# Designing a minibinder against a single-strand DNA-binding protein

The target is a single-strand DNA-binding protein from Micromonosporaceae.

Target sequence: MFDTYVTIVGNVLSAPESRRTVRTGTAVTNFKVASTARRFDRATETWVDGDSLRVKVACWRRLGEHVATSVVQGDPVIVTGRLSTREYETEGGEKRISYELEAVAVGHDLARGTGRFARWRPAVTEMVEDGSEDEFVGGEATEALEEELGELVGV

Starting minibinder: MVRVPFEFDGPSVLVEADYGDYHLVVIVDKDDEFMLFVFDEDGNRVDKDYYFRADHETGELIVKPAQ

The two are predicted to dock like this:
Amino acid sequence: MFDTYVTIVGNVLSAPESRRTVRTGTAVTNFKVASTARRFDRATETWVDGDSLRVKVACWRRLGEHVATSVVQGDPVIVTGRLSTREYETEGGEKRISYELEAVAVGHDLARGTGRFARWRPAVTEMVEDGSEDEFVGGEATEALEEELGELVGV
Amino acid sequence: MVRVPFEFDGPSVLVEADYGDYHLVVIVDKDDEFMLFVFDEDGNRVDKDYYFRADHETGELIVKPAQ
């Protein structure tokens, strides 16, 4: 069995809707994302809209909570997740296929804008502000980590 | 067959149903599109098929076994 993971770059087509399940209180946030390719039209020598893709996205649990407070309709986004299909039947008896993307990650596309980021911290480990649990103890370890992140971004 | 009442509170609605030992979470939108997530008794996602439709006259989600 093979899971199909895809990355969609596009815009939030429909306003994210956030809910919690009754049974377990689990957060889920759903929205649609649209991605439209650009192609060069040789007849007019201009760039025009090409093929488009619209995908329904579901974001569960913590990701869902963060998307609900961070992403709005129209936002430029990058979504990575598992793509699947399901067959269903409409009220009129028509068979259809649902294309579903269960998101692993959602982010704003910084090629198209800027943002501010606030880190999410685990409850127990988050309580360590400068203590031993966050602990590359000693300035070199902490500085080395920051330098490695800088070099990684720079490369 | 199971019938679950629903009422839109926006462009879509989340509907939950139990069918046998499985818990179903269905997101239904006004364009008669939806997403289905199935969970077993332990809360794990599983790939189990159901046929379903929204009956807009009665405001019910109708759920049937796939076969």

Every structure and every effect on binding described here came from computational prediction, and none was measured.

## The target's E17 to R23 stretch and W60

The first candidate, E16->I/V25->L, came out far behind the starting design in the prediction. The binder's E16, on its second strand, had rested against target T21 and V22 and hydrogen-bonded to the backbone of V22 and R23, while V25, on the third strand, touched target W60. Isoleucine cannot make such side-chain bonds, a plausible cost, but the candidate could not be placed reliably and either substitution might have been responsible.

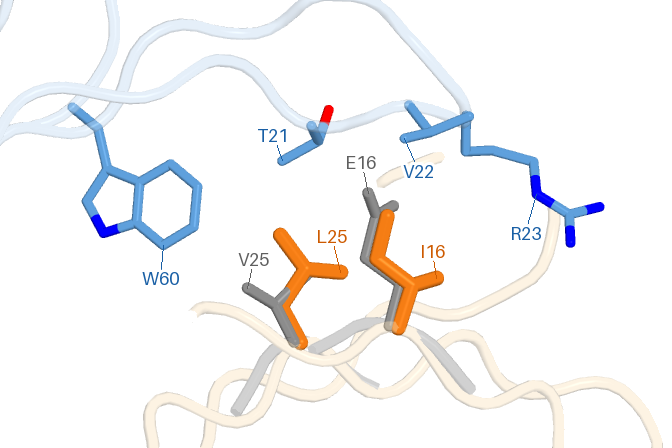
E16->I/V25->L overlaid on the earlier pose, with old side chains gray, new ones orange, and target T21, V22, R23 and W60 blue. The close-ups each come from a single predicted structure, whose polar contacts are dashed; some don't hold up in repeat predictions, and the text doesn't count them.

With L14->M/H23->N, computed binding was essentially unchanged. On the binder's second strand, methionine kept leucine's contact with target R19 and also reached T21. On the third, asparagine lay against target R23 as histidine had. Both positions seemed to allow some variety, and the starting design stayed in place.

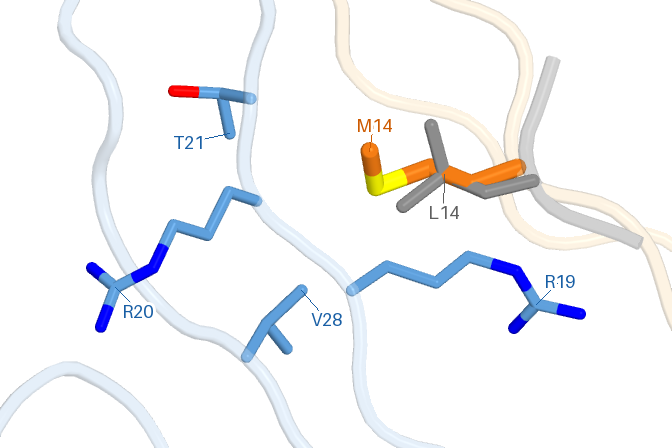
L14->M beside target R19, R20, T21 and V28.

The predicted effect of I27->L/F39->L was negative. On neighboring binder strands, I27 had touched target N30 and F39 had met W60. Leucine keeps both sites hydrophobic, but shifts the branch point at one and removes a ring at the other. Either could have spoiled the fit; the resulting pose was too uncertain to tell.

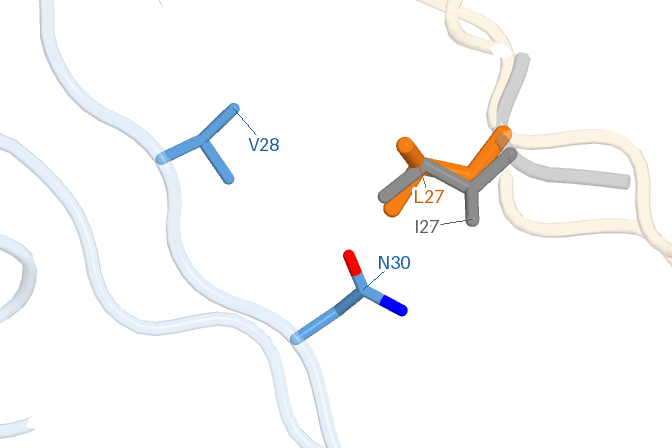
I27->L with target V28 and N30.

F37->L, on its own, was inferior by the score. F37 projected from the binder's fourth strand onto target A58 and W60. No dependable pose emerged for the leucine version, but the result suggests that this patch is better covered by a broad aromatic ring than by a smaller aliphatic group.

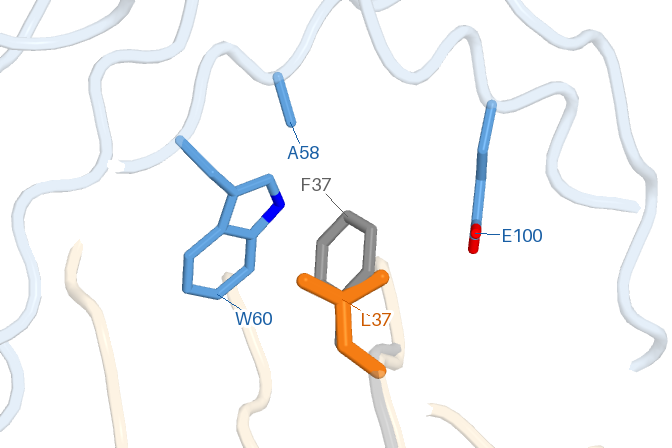
F37->L superimposed on the earlier pose, near target A58, W60 and E100.

For E16->Y, computed binding went down sharply, and the binder no longer had a well-defined placement. Glutamate's carboxylate is well suited to accepting hydrogen bonds from backbone NH groups, as it presumably did at target V22 and R23. A bulky tyrosine probably could not reproduce that arrangement.

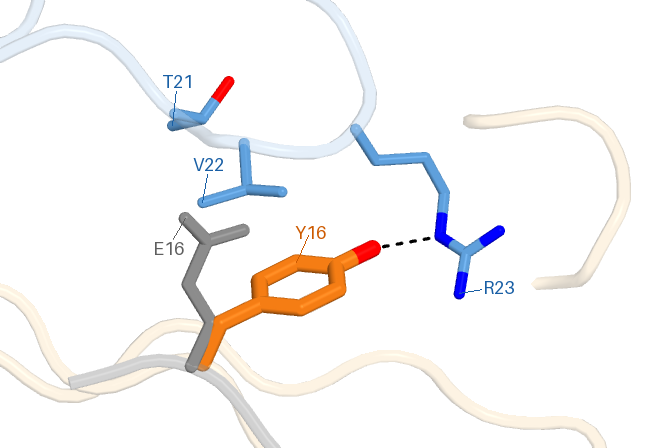
E16->Y next to target T21, V22 and R23.

P11->I/E16->N was predicted to destabilize the complex greatly, and its pose was unresolved. The binder's loop residue P11 had leaned on target E17. Asparagine at 16 is polar, but shorter than glutamate and uncharged, so it may have held the target's V22 and R23 backbone poorly. Isoleucine at 11 could also have contributed.

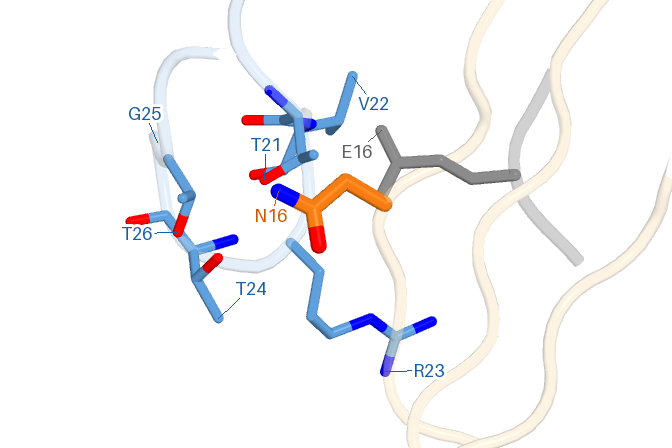
E16->N laid onto the earlier pose, alongside target T21 through T26.

P11->N/P65->E came out ahead in the prediction and became the best design so far. Where proline had simply touched target E17, the binder's N11 made a backbone hydrogen bond to it, and binder V25 picked up a contact with target T21. Replacing proline frees a backbone NH, which may have helped the binder pair with the target's strand. Position 65, in a loop, had no lasting target contact in either form, though its share of the gain was not tested separately.

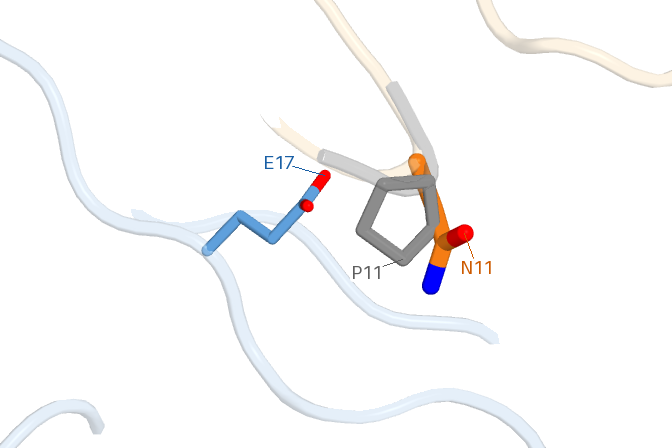
P11->N facing target E17.

## The charged contacts around target K32 and R82

Against this new reference, E33->N/A54->M was inferior by the score. E33, on the binder's fourth strand, had formed a salt bridge with target K32 and touched K56; neutral asparagine kept only the K56 contact. Position 54, on the fifth strand, just grazed target E91 before and after. The lost charge pair is a possible explanation, and a new hydrogen bond from binder S12 to target R19 did not offset the cost.

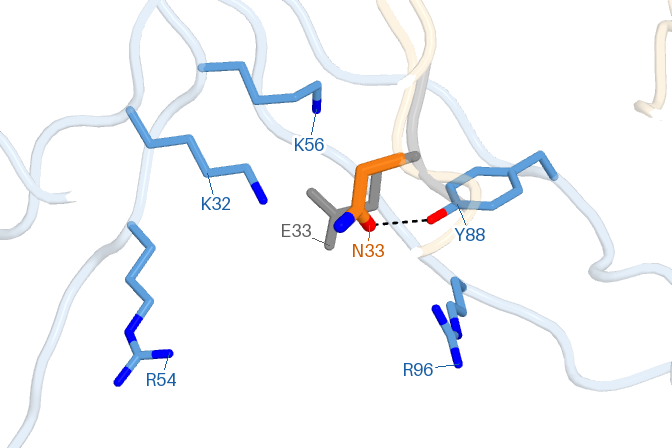
E33->N among target K32, R54, K56, Y88 and R96.

The predicted effect of E16->K/D29->E was strongly negative, with no trustworthy pose. Lysine put a positive charge, unable to accept hydrogen bonds, where glutamate had engaged the backbone of target V22 and R23. On the binder's third strand, D29->E kept the charge that had paired with target K32 but lengthened the side chain. The reversal at 16 is the likelier cause, though it was not isolated.

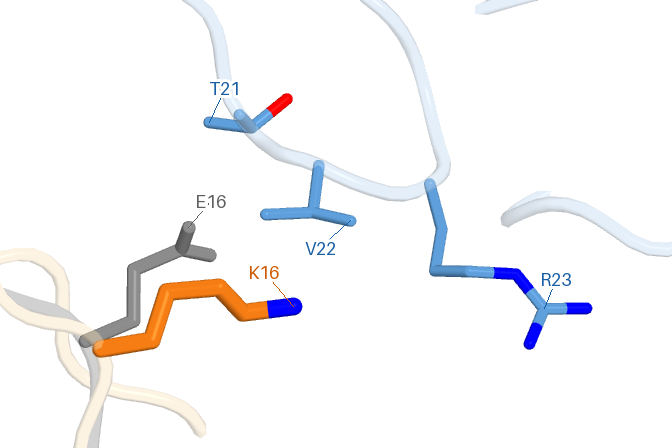
E16->K near target T21, V22 and R23.

I27->F/R45->H came out behind in the prediction. The binder's F27 touched target V28 as well as N30. In a binder loop, R45 had formed a salt bridge with target E102 while sitting close to the like-charged R82; histidine avoided that repulsion but offered E102 only a hydrogen bond. Elsewhere, binder D29 gained a salt bridge to target K56, and binder D9 lost its bridge to R19. The weakened charge pairs may have outweighed the additions.

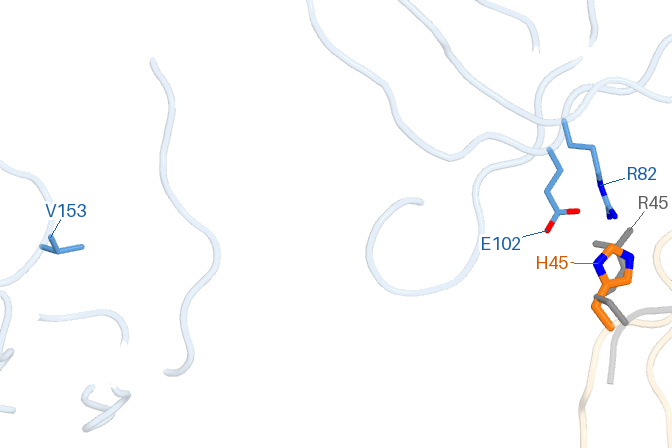
R45->H with target R82, E102 and V153.

Computed binding dropped steeply with D31->Q/D47->G, and the binder's position became uncertain. Both aspartates sat in binder loops. D31 had paired with target K32, while D47 had paired with R82, touched M1 and lain near the like-charged D3. The candidate therefore removed acidic partners from separate basic sites, and glycine may also have loosened its loop. The effects could not be separated.

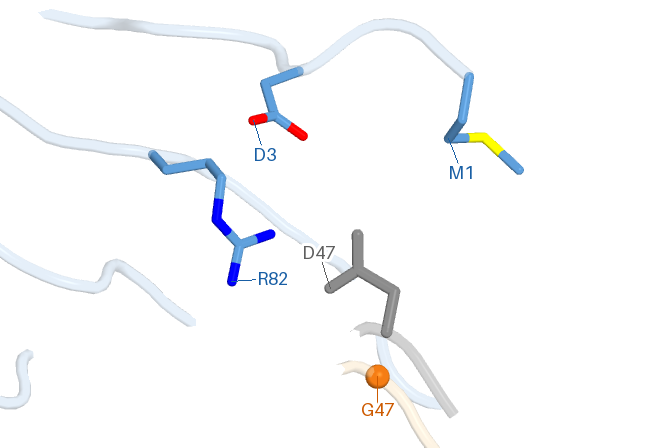
D47->G near target M1, D3 and R82.

## The target's R86 to E91 stretch and the binder's second strand

F52->V was far superior by the score and became the best design so far. On the binder's fifth strand, F52 had only brushed target Y88 and E89, and valine made no persistent target contact. The gains appeared elsewhere: binder S12 hydrogen-bonded to target R19, binder D32 met T90, and binder E33 formed a salt bridge with K56. Binder D55 no longer sat near the like-charged target E91, while binder V25 lost its contact with T21. A smaller, strand-favoring residue may have let the binder settle more comfortably.

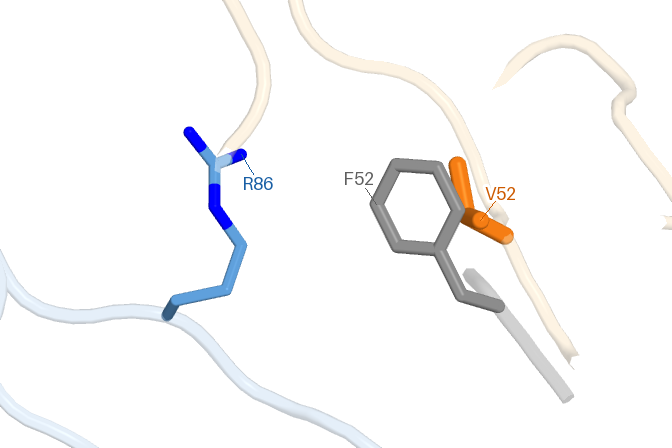
F52->V with target R86.

S12->W/F34->R fell far behind in the prediction. The binder's S12 had hydrogen-bonded to target E17, R19 and N30. Tryptophan spread over these residues and V28 and T29, and bonded to the N30 backbone, but serine's side-chain bonds to E17 and R19 were gone. Binder N11 also lost its backbone bond to E17, and binder D9 its salt bridge to R19.

On the binder's fourth strand, arginine at 34 kept phenylalanine's contact with target Y88 and bonded to the E89 backbone, but gave up the R86 contact and a backbone bond to K56. Crowding at 12 or a positive charge near target R86 could each explain why the broader coverage did not help.

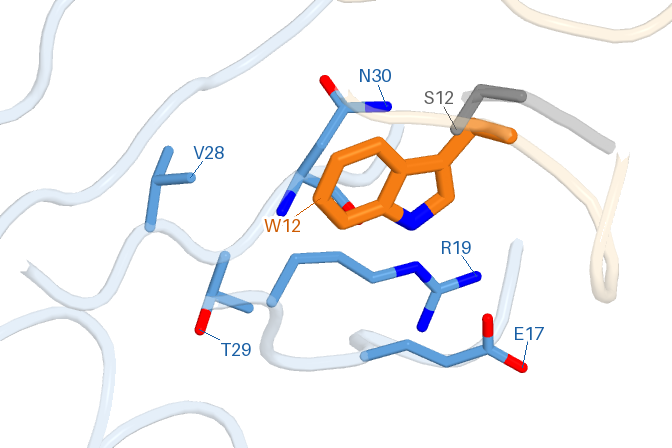
S12->W against target E17, R19, V28, T29 and N30.

S12->A/E16->W was predicted to destabilize the complex severely, and no clear pose was found. Alanine lacks the hydroxyl that had engaged target E17, R19 and N30, and tryptophan lacks the carboxylate that had held the V22 and R23 backbone. Both ends of the binder's second strand thus lost polar groups, leaving the importance of serine alone unsettled.

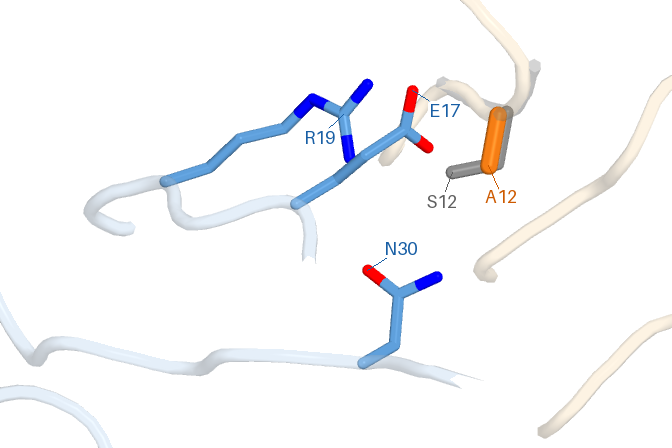
S12->A overlaid on the earlier pose, with target E17, R19 and N30.

## The binder's third and fourth strands and its contact with the V22 loop

K30->R left computed binding about level and was not kept. This binder loop position stayed positively charged and had no regular target contact with either residue. Nearby, binder D31 lost its salt bridge with target K32, and binder D32 its contact with T90, which suggests that neither was essential.

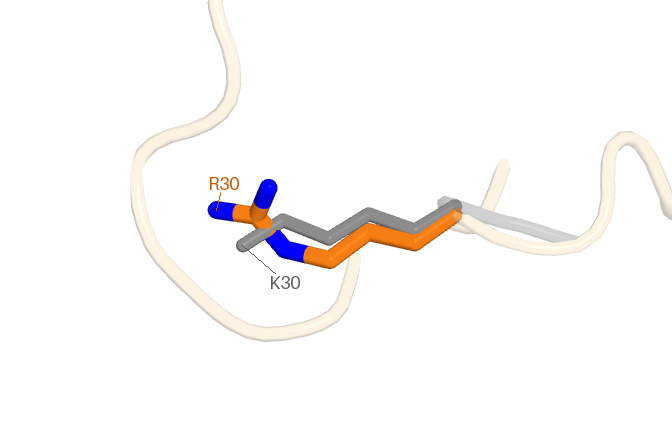
The binder's K30->R, with no target residue close enough to draw.

The predicted effect of V28->L/K30->R was positive, making it the best design so far. Since K30->R alone had been neutral, the gain pointed to leucine on the binder's third strand, by itself or together with arginine. Neither position touched the target consistently, and binder D31's bridge to target K32 and binder F34's backbone bond to K56 both disappeared. The contacts do not explain the improvement; better packing inside the binder is one possibility.

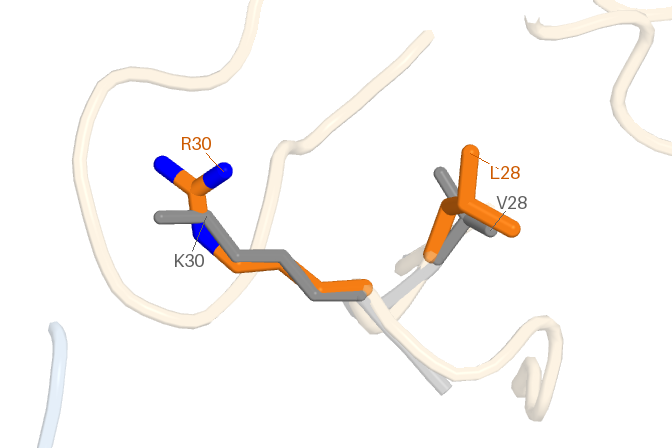
The binder's V28->L/K30->R, with no target residue near enough to show.

E16->Y, applied to this updated design, was far inferior by the score and again gave no reliable pose. Glutamate had still been touching target T21 and V22 and bonding to the backbone of V22 and R23. The improvements elsewhere evidently could not make up for replacing it.

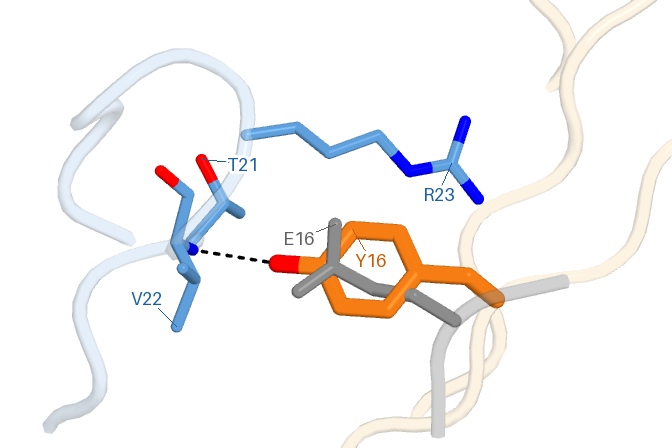
E16->Y in the updated design, beside target T21, V22 and R23.

F34->Y made no appreciable difference in the prediction and was not carried forward. Tyrosine lay against target R86 and Y88 just as phenylalanine had, so the site appeared to tolerate a hydroxyl on the ring. The binder's neighboring E33 gained a salt bridge to target K32 and a hydrogen bond to Y88, without a clear benefit.

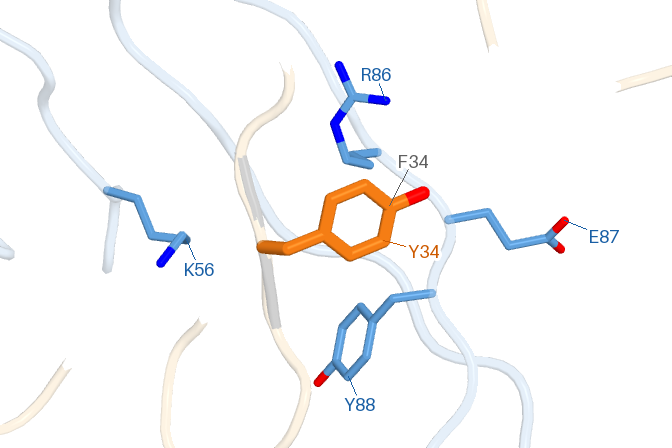
F34->Y among target K56, R86, E87 and Y88.

## What this target wants from a binder

The best design overall carried P11->N/V28->L/K30->R/F52->V/P65->E. It came out far ahead of the start in the prediction, with a confidently modelled interface.

Final sequence: MVRVPFEFDGNSVLVEADYGDYHLVVILDRDDEFMLFVFDEDGNRVDKDYYVRADHETGELIVKEAQ

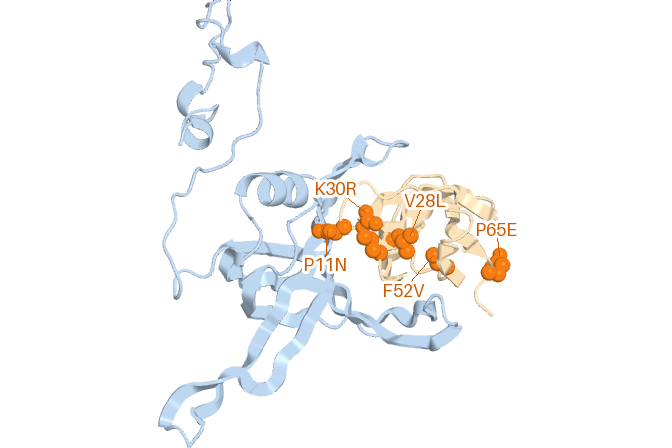
The final complex, with the target pale blue, the binder pale orange, and side chains that differ from the start as orange spheres.

Above all, the predictions favor glutamate at binder position 16, bonding to the backbone of target V22 and R23. Every candidate that replaced it fared far worse, although only tyrosine was tested alone. Along the same edge, they favor N11 and a small, polar S12 facing target E17, R19 and N30, on evidence from paired substitutions.

At target A58 and W60, the predictions favor the aromatic F37 over leucine, with binder V25, M35 and F39 completing the hydrophobic patch. Phenylalanine or tyrosine at binder 34 suits target R86 and Y88. Around these contacts, the favored design sets acidic D9, D29, E33 and D49 against target R19, K32, K56 and R86, and basic R45 against E102. Candidates that neutralized E33, R45, or D31 and D47 together all fell behind, though none tested one of these alone.

Away from direct contact, the predictions favor valine over phenylalanine at binder 52, and leucine at 28 alongside R30. They argue against replacing E16, shrinking F37, stripping charged partners from the interface, or adding bulk merely to touch more of the target.